Substitutions in a minibinder against ribosomal protein mL49

The target is the large ribosomal subunit protein mL49 from Tuber, or possibly one domain of it.

Target sequence: MLPTTNCYIVQRKIEPLPYFVHRTENNNFPVYQEYKAGGNKLQTRIRRVEGNLQFLRDQIESALRMEKGQVKISSLAGHVIVKGRRRDEIVRFLSDLGF

Starting binder, the first reference: GEILSNDERDILTHQVETAKDDMAEIRLKMKFFAKKHGKGSRRYRRSKRLLIRLARLHRIMKRMVKKPRVNLRRFRRLNRRAARTARRIFRLLQ

A model of the two together, with the target as the first chain:
């Protein structure tokens, strides 16, 4: 419980997202269209994610109306991987969130 | 060689980092594979030889992307080879 400090209630700033996506040194979103492991299946990778990767994965699943399992986490690398050619949608999603 | 735009350089940098990430995952899988099947196994030995090749490809690509001019055709060929090499190792370590 957070006490108020005087005769007015300090309103809470909106809780920030539990993750952050850092732009590249060239100020680009770190979102890349690629083929899975040299195959012919397309996927989209989000790099430079700090914090709660599961939260970001769940947000993208909801925002892009994807089935469970179509957005995955690379735990070793700390990336979020989205099935299909979704770069433009993901960039727009991140831009709308203010990254 | 060509002078790359910022977007192009970011993509090539991403591809170099992908090879590095693949190598890290492969090293981890080889540890577990060796404990289960032994370092003398044919699949382990072949995986190790291919990892050396992947490491060389990664080193070349890393040096190329640091230069102001990059031969894109050559870089793309090396990247395809790195991806195929990594895929072969992953299959061996299943």
């Amino acid at each position: 419980m957070l006490p108020t400090t005087n005769c007015y209630i300090v309103q809470r700033k909106i809780e920030p997202l539990p993750y952050f996506v850092h732009r590249t040194e060239n100020n680009n979103f770190p979102v890349y269209q690629e083929y899975k492991a040299g195959g012919n299946k397309l996927q989209t990778r989000i790099r430079r994610v700090e914090g709660n990767l599961q939260f970001l994965r769940d947000q993208i699943e909801s925002a892009l109306r994807m089935e469970k399992g179509q957005v995955k986490i690379s735990s070793l690398a700390g990336h979020v991987i989205v099935k299909g050619r979704r770069r433009d949608e993901i960039v727009r999603f991140l831009s709308d969130l203010g990254f | 060689g060509e002078i790359l735009s910022n977007d192009e350089r970011d993509i090539l940098t991403h591809q170099v980092e992908t090879a590095k990430d693949d190598m890290a995952e492969i090293r981890l899988k080889m540890k577990f594979f060796a404990k289960k099947h032994g370092k003398g196994s044919r699949r382990y030995r072949r995986s190790k030889r291919l990892l050396i090749r992947l490491a060389r490809l990664h080193r070349i690509m890393k040096r190329m992307v640091k230069k102001p001019r990059v031969n894109l055709r050559r870089f793309r060929r090396l990247n395809r080879r790195a991806a195929r090499t990594a895929r072969r190792i992953f299959r061996l370590l299943q």

All structures and binding changes described here are computed predictions, not measurements.

1. Is the binder with E17→A and D21→E a weaker or stronger partner for the target? Result: Weaker, the prediction says. In the reference, both acidic residues sit on the binder's first helix and form salt bridges with target R47. E17 also packs against that arginine, and D21 against target A77. Alanine removes one charge and glutamate lengthens the other side chain, so either could disturb the pairing. The mutant has no reliable modelled pose, and neither substitution is kept.

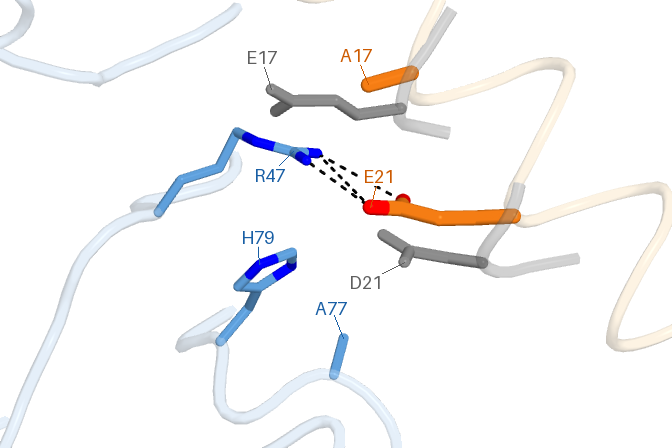
E17→A and D21→E near target R47, A77 and H79, with old side chains in gray, new ones in orange and target residues in blue. The close-ups each come from a single predicted structure, whose polar contacts are dashed; a bond that most other predictions lack is treated as absent in the text.

2. Does the E25→Y mutant bind the target more tightly or more loosely than the reference does? Result: More loosely, by prediction. Binder E25, farther along the first helix, only grazes L76 in a target loop. An aromatic ring might seem a good neighbor for leucine, but the mutant cannot be placed on the target with confidence. So faint an original contact does not explain the loss. E25 stays.

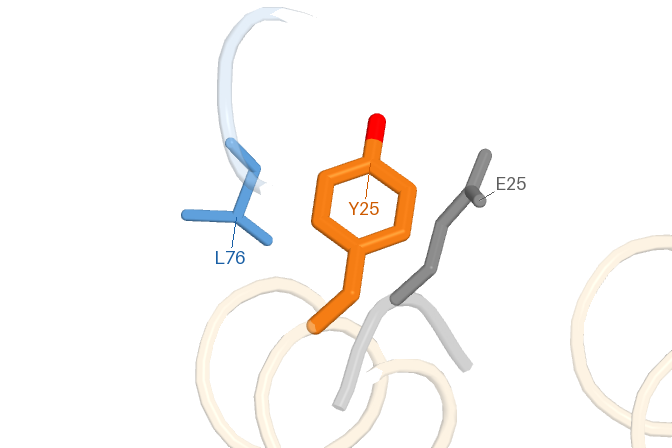
Binder substitution E25→Y beside target L76.

3. Is this binder improved by R87→Q? Result: It appears not; predicted binding is about the same. Binder R87, on the third helix, donates a hydrogen bond to the backbone of target G38. The shorter, neutral glutamine instead rests against target A37 and G38. Either the hydrogen bond is worth little or the new packing makes up for it. The reference is unchanged.

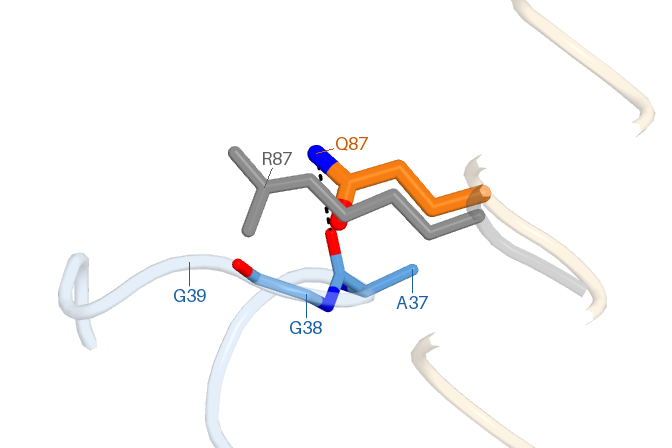
Binder substitution R87→Q with target A37, G38 and G39.

4. Does the mutant with I11→L and D21→Q gain or lose affinity for the target? Result: It loses a great deal of predicted affinity. On the first helix, binder I11 just brushes target Y32, while D21 pairs with target R47 and touches A77. Leucine keeps the hydrophobic character of position 11, but glutamine has no charge for a salt bridge. That makes D21→Q the likelier cause, though the two are not tested apart and no dependable pose emerges. Both are dropped.

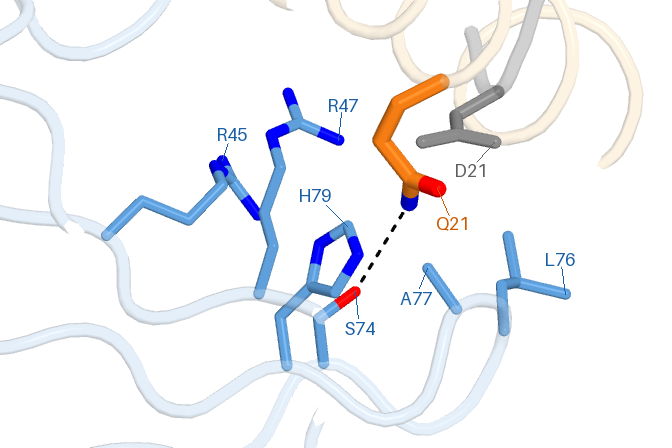
Binder substitution D21→Q among target R45, R47, L76, A77 and H79.

5. Does E25→D improve binding, or is it a liability? Result: It is a predicted liability. Aspartate keeps the negative charge on a shorter side chain, yet the model no longer finds a convincing pose. Both a bulky neutral residue and a small acidic one have now fared worse than glutamate, which its slight contact with target L76 cannot account for. The binder retains E25.

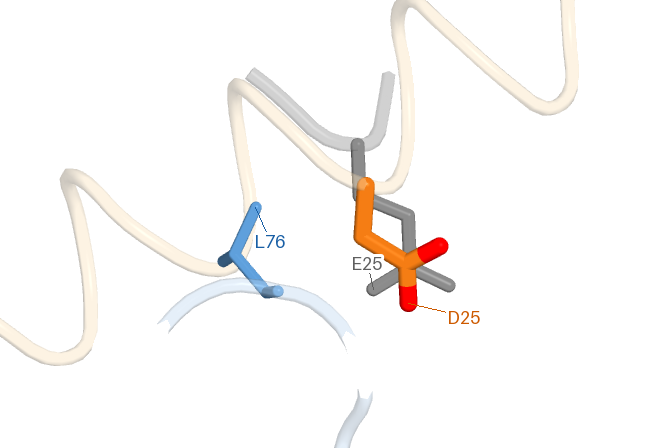
Binder substitution E25→D next to target L76.

6. What does D7→Y do to the strength of the complex? Result: Nothing notable, according to the model. Binder D7, early in the first helix, hydrogen-bonds to N28 in a target loop. Tyrosine gives up that bond and reaches the target's own R87, a helix residue, packing against it and hydrogen-bonding to it. The exchange seems roughly even, which suggests that this position has room for a ring. It is not carried forward.

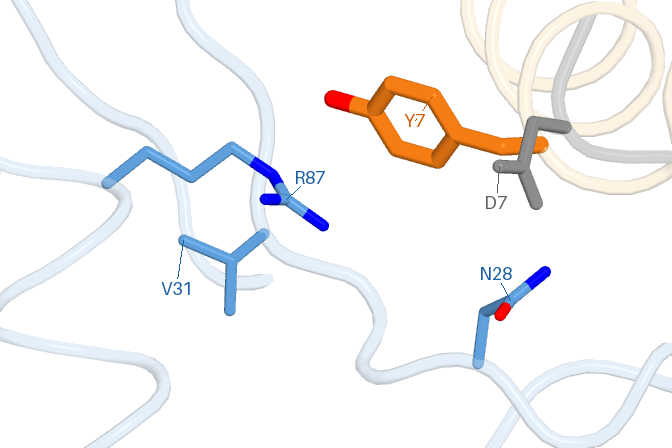
Binder substitution D7→Y with target N28, V31 and R87.

7. Is the binder with H14→R and E17→Y a weaker or stronger partner for the target? Result: Much weaker, as modelled. Binder H14, on the first helix, packs against target Y32 and R47 and hydrogen-bonds to E34 on a target strand. Arginine would bring a long, positive side chain close to target R47, just as tyrosine removes the salt bridge from E17. Either could be harmful, and the mutant has no trustworthy pose to tell them apart. The reference stands.

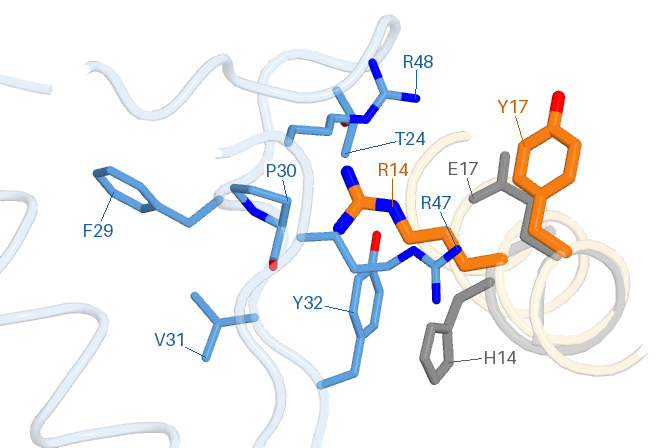
H14→R and E17→Y, laid onto the reference pose, near target residues including Y32, R47 and R48.

8. Does the H14→F mutant bind more tightly or more loosely than the reference? Result: Far more loosely, the computation indicates, and its placement on the target is uncertain. Phenylalanine offers a ring for packing against target Y32 and R47, but it is larger than histidine and cannot hydrogen-bond to target E34. This single substitution shows that the binder's H14 matters in the model, probably because it combines a compact ring with polar nitrogens. H14 is retained.

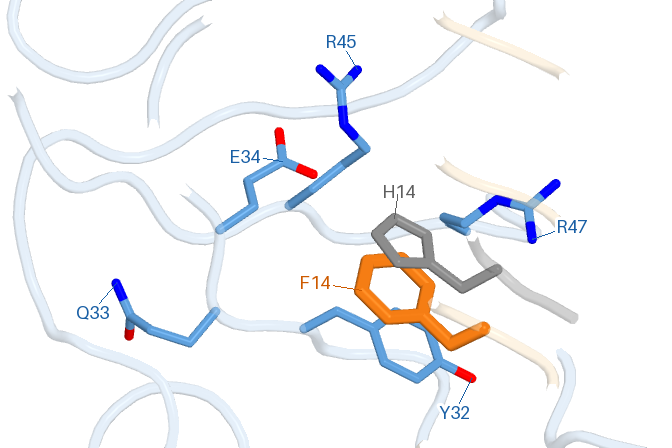
Binder substitution H14→F among target Y32, Q33, E34, R45 and R47.

9. Is this binder improved by N6→F? Result: It appears not; predicted binding worsens. Binder N6, near the start of the first helix, lies against target N26 and shares a backbone hydrogen bond with it. A large hydrophobic ring may be hard to fit so close to this polar loop, although the mutant gives no firm pose in which to check. The substitution is set aside.

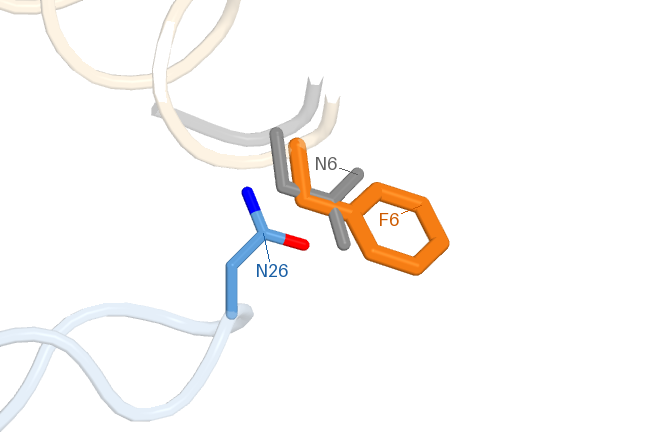
Binder substitution N6→F beside target N26.

10. Does the mutant with N6→T and E17→W gain or lose affinity for the target? Result: It loses affinity in the prediction. Threonine puts a branched side chain where binder N6 meets target N26. Tryptophan could in principle stack on target R47, but it cannot replace the salt bridge from E17. With two changes and no well-defined pose, the loss cannot be assigned to either, and neither is adopted.

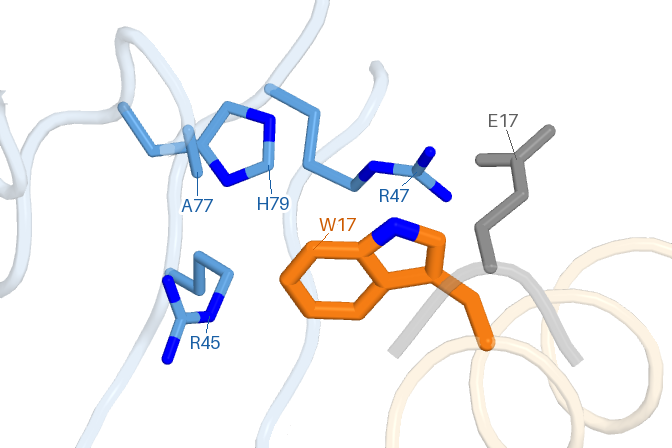
Binder substitution E17→W with target R45, R47, A77 and H79.

11. Does N6→E improve binding, or is it a liability? Result: It is predicted to be a severe liability. Glutamate is longer than asparagine and adds a charge where the binder approaches target N26, and the model cannot settle on a pose. Since phenylalanine also does poorly here, crowding may be the common problem, with charge perhaps adding to it. The starting binder remains the reference.

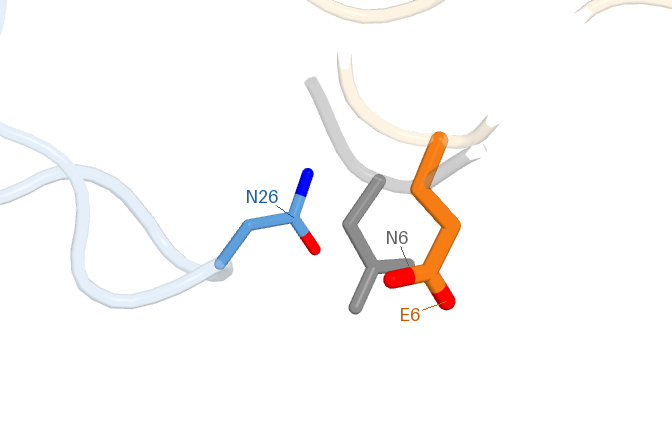
Binder substitution N6→E next to target N26.

12. What do D7→F and R87→Q together do to the strength of the complex? Result: They strengthen it, by prediction. Binder F7 trades the aspartate's hydrogen bond to target N28 for packing against both N28 and target R87, whose flat guanidinium group suits an aromatic neighbor. Binder Q87 loses the arginine's hydrogen bond to target G38 and only skims that residue. R87→Q alone was neutral, so the gain probably comes from F7 or from the combination; D7→F is not tested alone. This mutant becomes the reference.

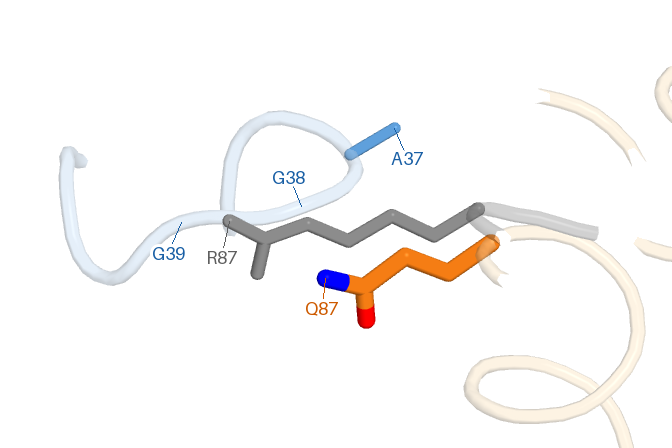
Binder substitution R87→Q near target A37, G38 and G39.

13. Is the T18→N mutant a weaker or stronger partner for the target? Result: Stronger, the model suggests. Binder T18, a helical turn beyond H14, hardly reaches target R47. Asparagine hydrogen-bonds to both target E34 and R47, and binder H14 gains packing against target R45. An amide can donate to a carboxylate while accepting from an arginine, which plausibly explains its fit between these opposite charges. N18 joins F7 and Q87 in the new reference.

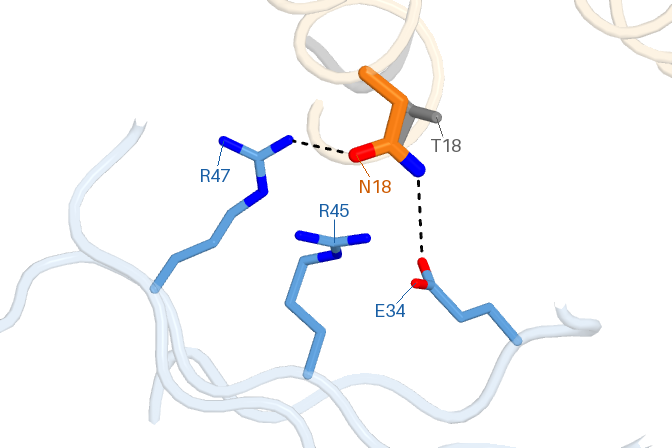
Binder substitution T18→N with target E34, R45 and R47.

14. Does the N6→G mutant bind more tightly or more loosely than the reference? Result: More tightly, by prediction. In the current reference, binder N6 only packs against target N26. Glycine gives up that packing and makes a backbone hydrogen bond to N26, while elsewhere binder E25 loses its contact with target L76. Removing the side chain may let the backbone approach more easily, consistent with the losses seen for phenylalanine and glutamate in the starting binder. G6 is carried forward.

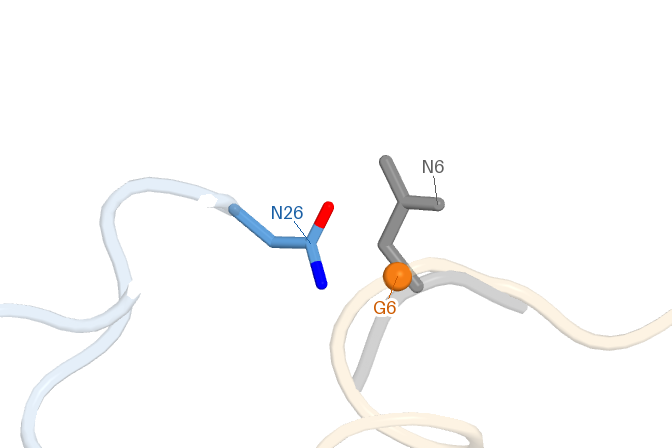
Binder substitution N6→G beside target N26.

15. Is this binder improved by K31→R? Result: It appears not; computed binding hardly changes. Binder position 31 lies far along the first helix, where neither lysine nor arginine makes a lasting contact with the target. Swapping one positive side chain for another away from the interface would be expected to do little. The reference keeps K31.

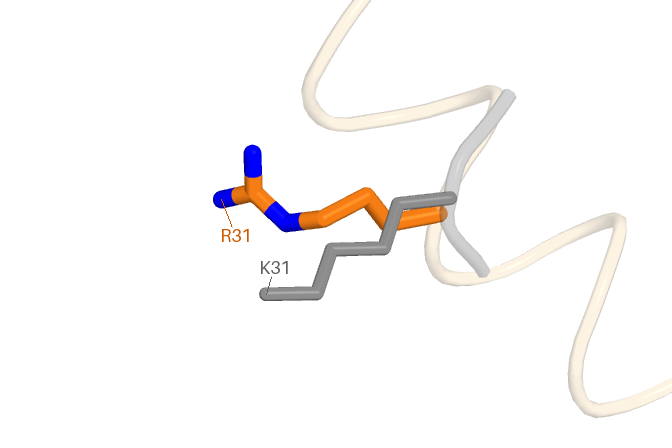
Binder substitution K31→R, with no target residue close enough to be drawn.

16. Does the mutant with F7→W and D10→L gain or lose affinity for the target? Result: Its predicted affinity falls sharply. Binder D10, on the first helix, hydrogen-bonds to target T24, N26 and N28 and packs against T24 and N26. Leucine's side chain can make none of those hydrogen bonds, and tryptophan may be too large where F7 meets target N28 and R87. Losing D10 is a plausible cause, but the substitutions are not separated and no credible pose is found. Neither is kept.

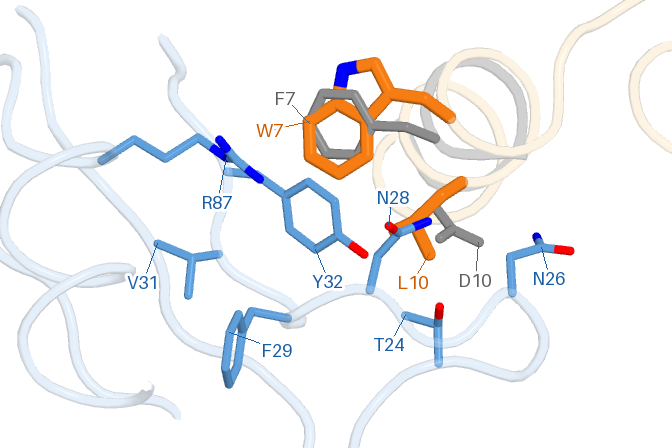
F7→W and D10→L, laid onto the reference pose, near target T24, N26, N28, Y32 and R87.

The best design overall is mutant 14, which carries N6→G, D7→F, T18→N and R87→Q. It is predicted to bind far better than the starting binder, and its interface is modelled with confidence.

Final sequence: GEILSGFERDILTHQVENAKDDMAEIRLKMKFFAKKHGKGSRRYRRSKRLLIRLARLHRIMKRMVKKPRVNLRRFRRLNRRAARTAQRIFRLLQ

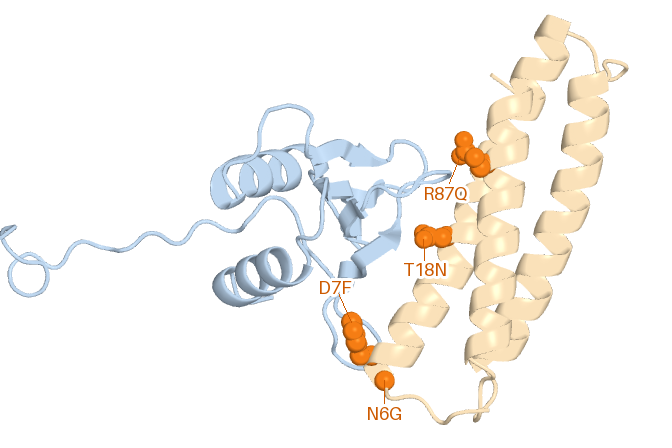
The whole final complex, with the target in pale blue, the binder in pale orange and the side chains that differ from the start as orange spheres.

The predictions favor a binder that lays one face of its first helix along the target. At the target loop bearing T24, N26 and N28, they favor glycine at binder position 6 for a backbone hydrogen bond and aspartate at 10 for side-chain hydrogen bonds. Between them, phenylalanine at 7 packs against target N28 and R87, a gain seen together with glutamine at binder position 87.

Around target R47, the predictions favor polar side chains. Histidine at 14 packs against target Y32, R45 and R47, and both it and asparagine at 18 hydrogen-bond to target E34 and R47. Glutamate at 17 and aspartate at 21 supply the salt bridges to R47. Binder positions 31 and 87 tolerate the swaps tried.

The predictions disfavor phenylalanine or glutamate at 6, phenylalanine at 14 and, for reasons the contacts leave unclear, tyrosine or aspartate at 25. Every mutant that alters D10, E17 or D21 also fares worse, so these acidic residues are best left in place, though each is only ever changed alongside another residue.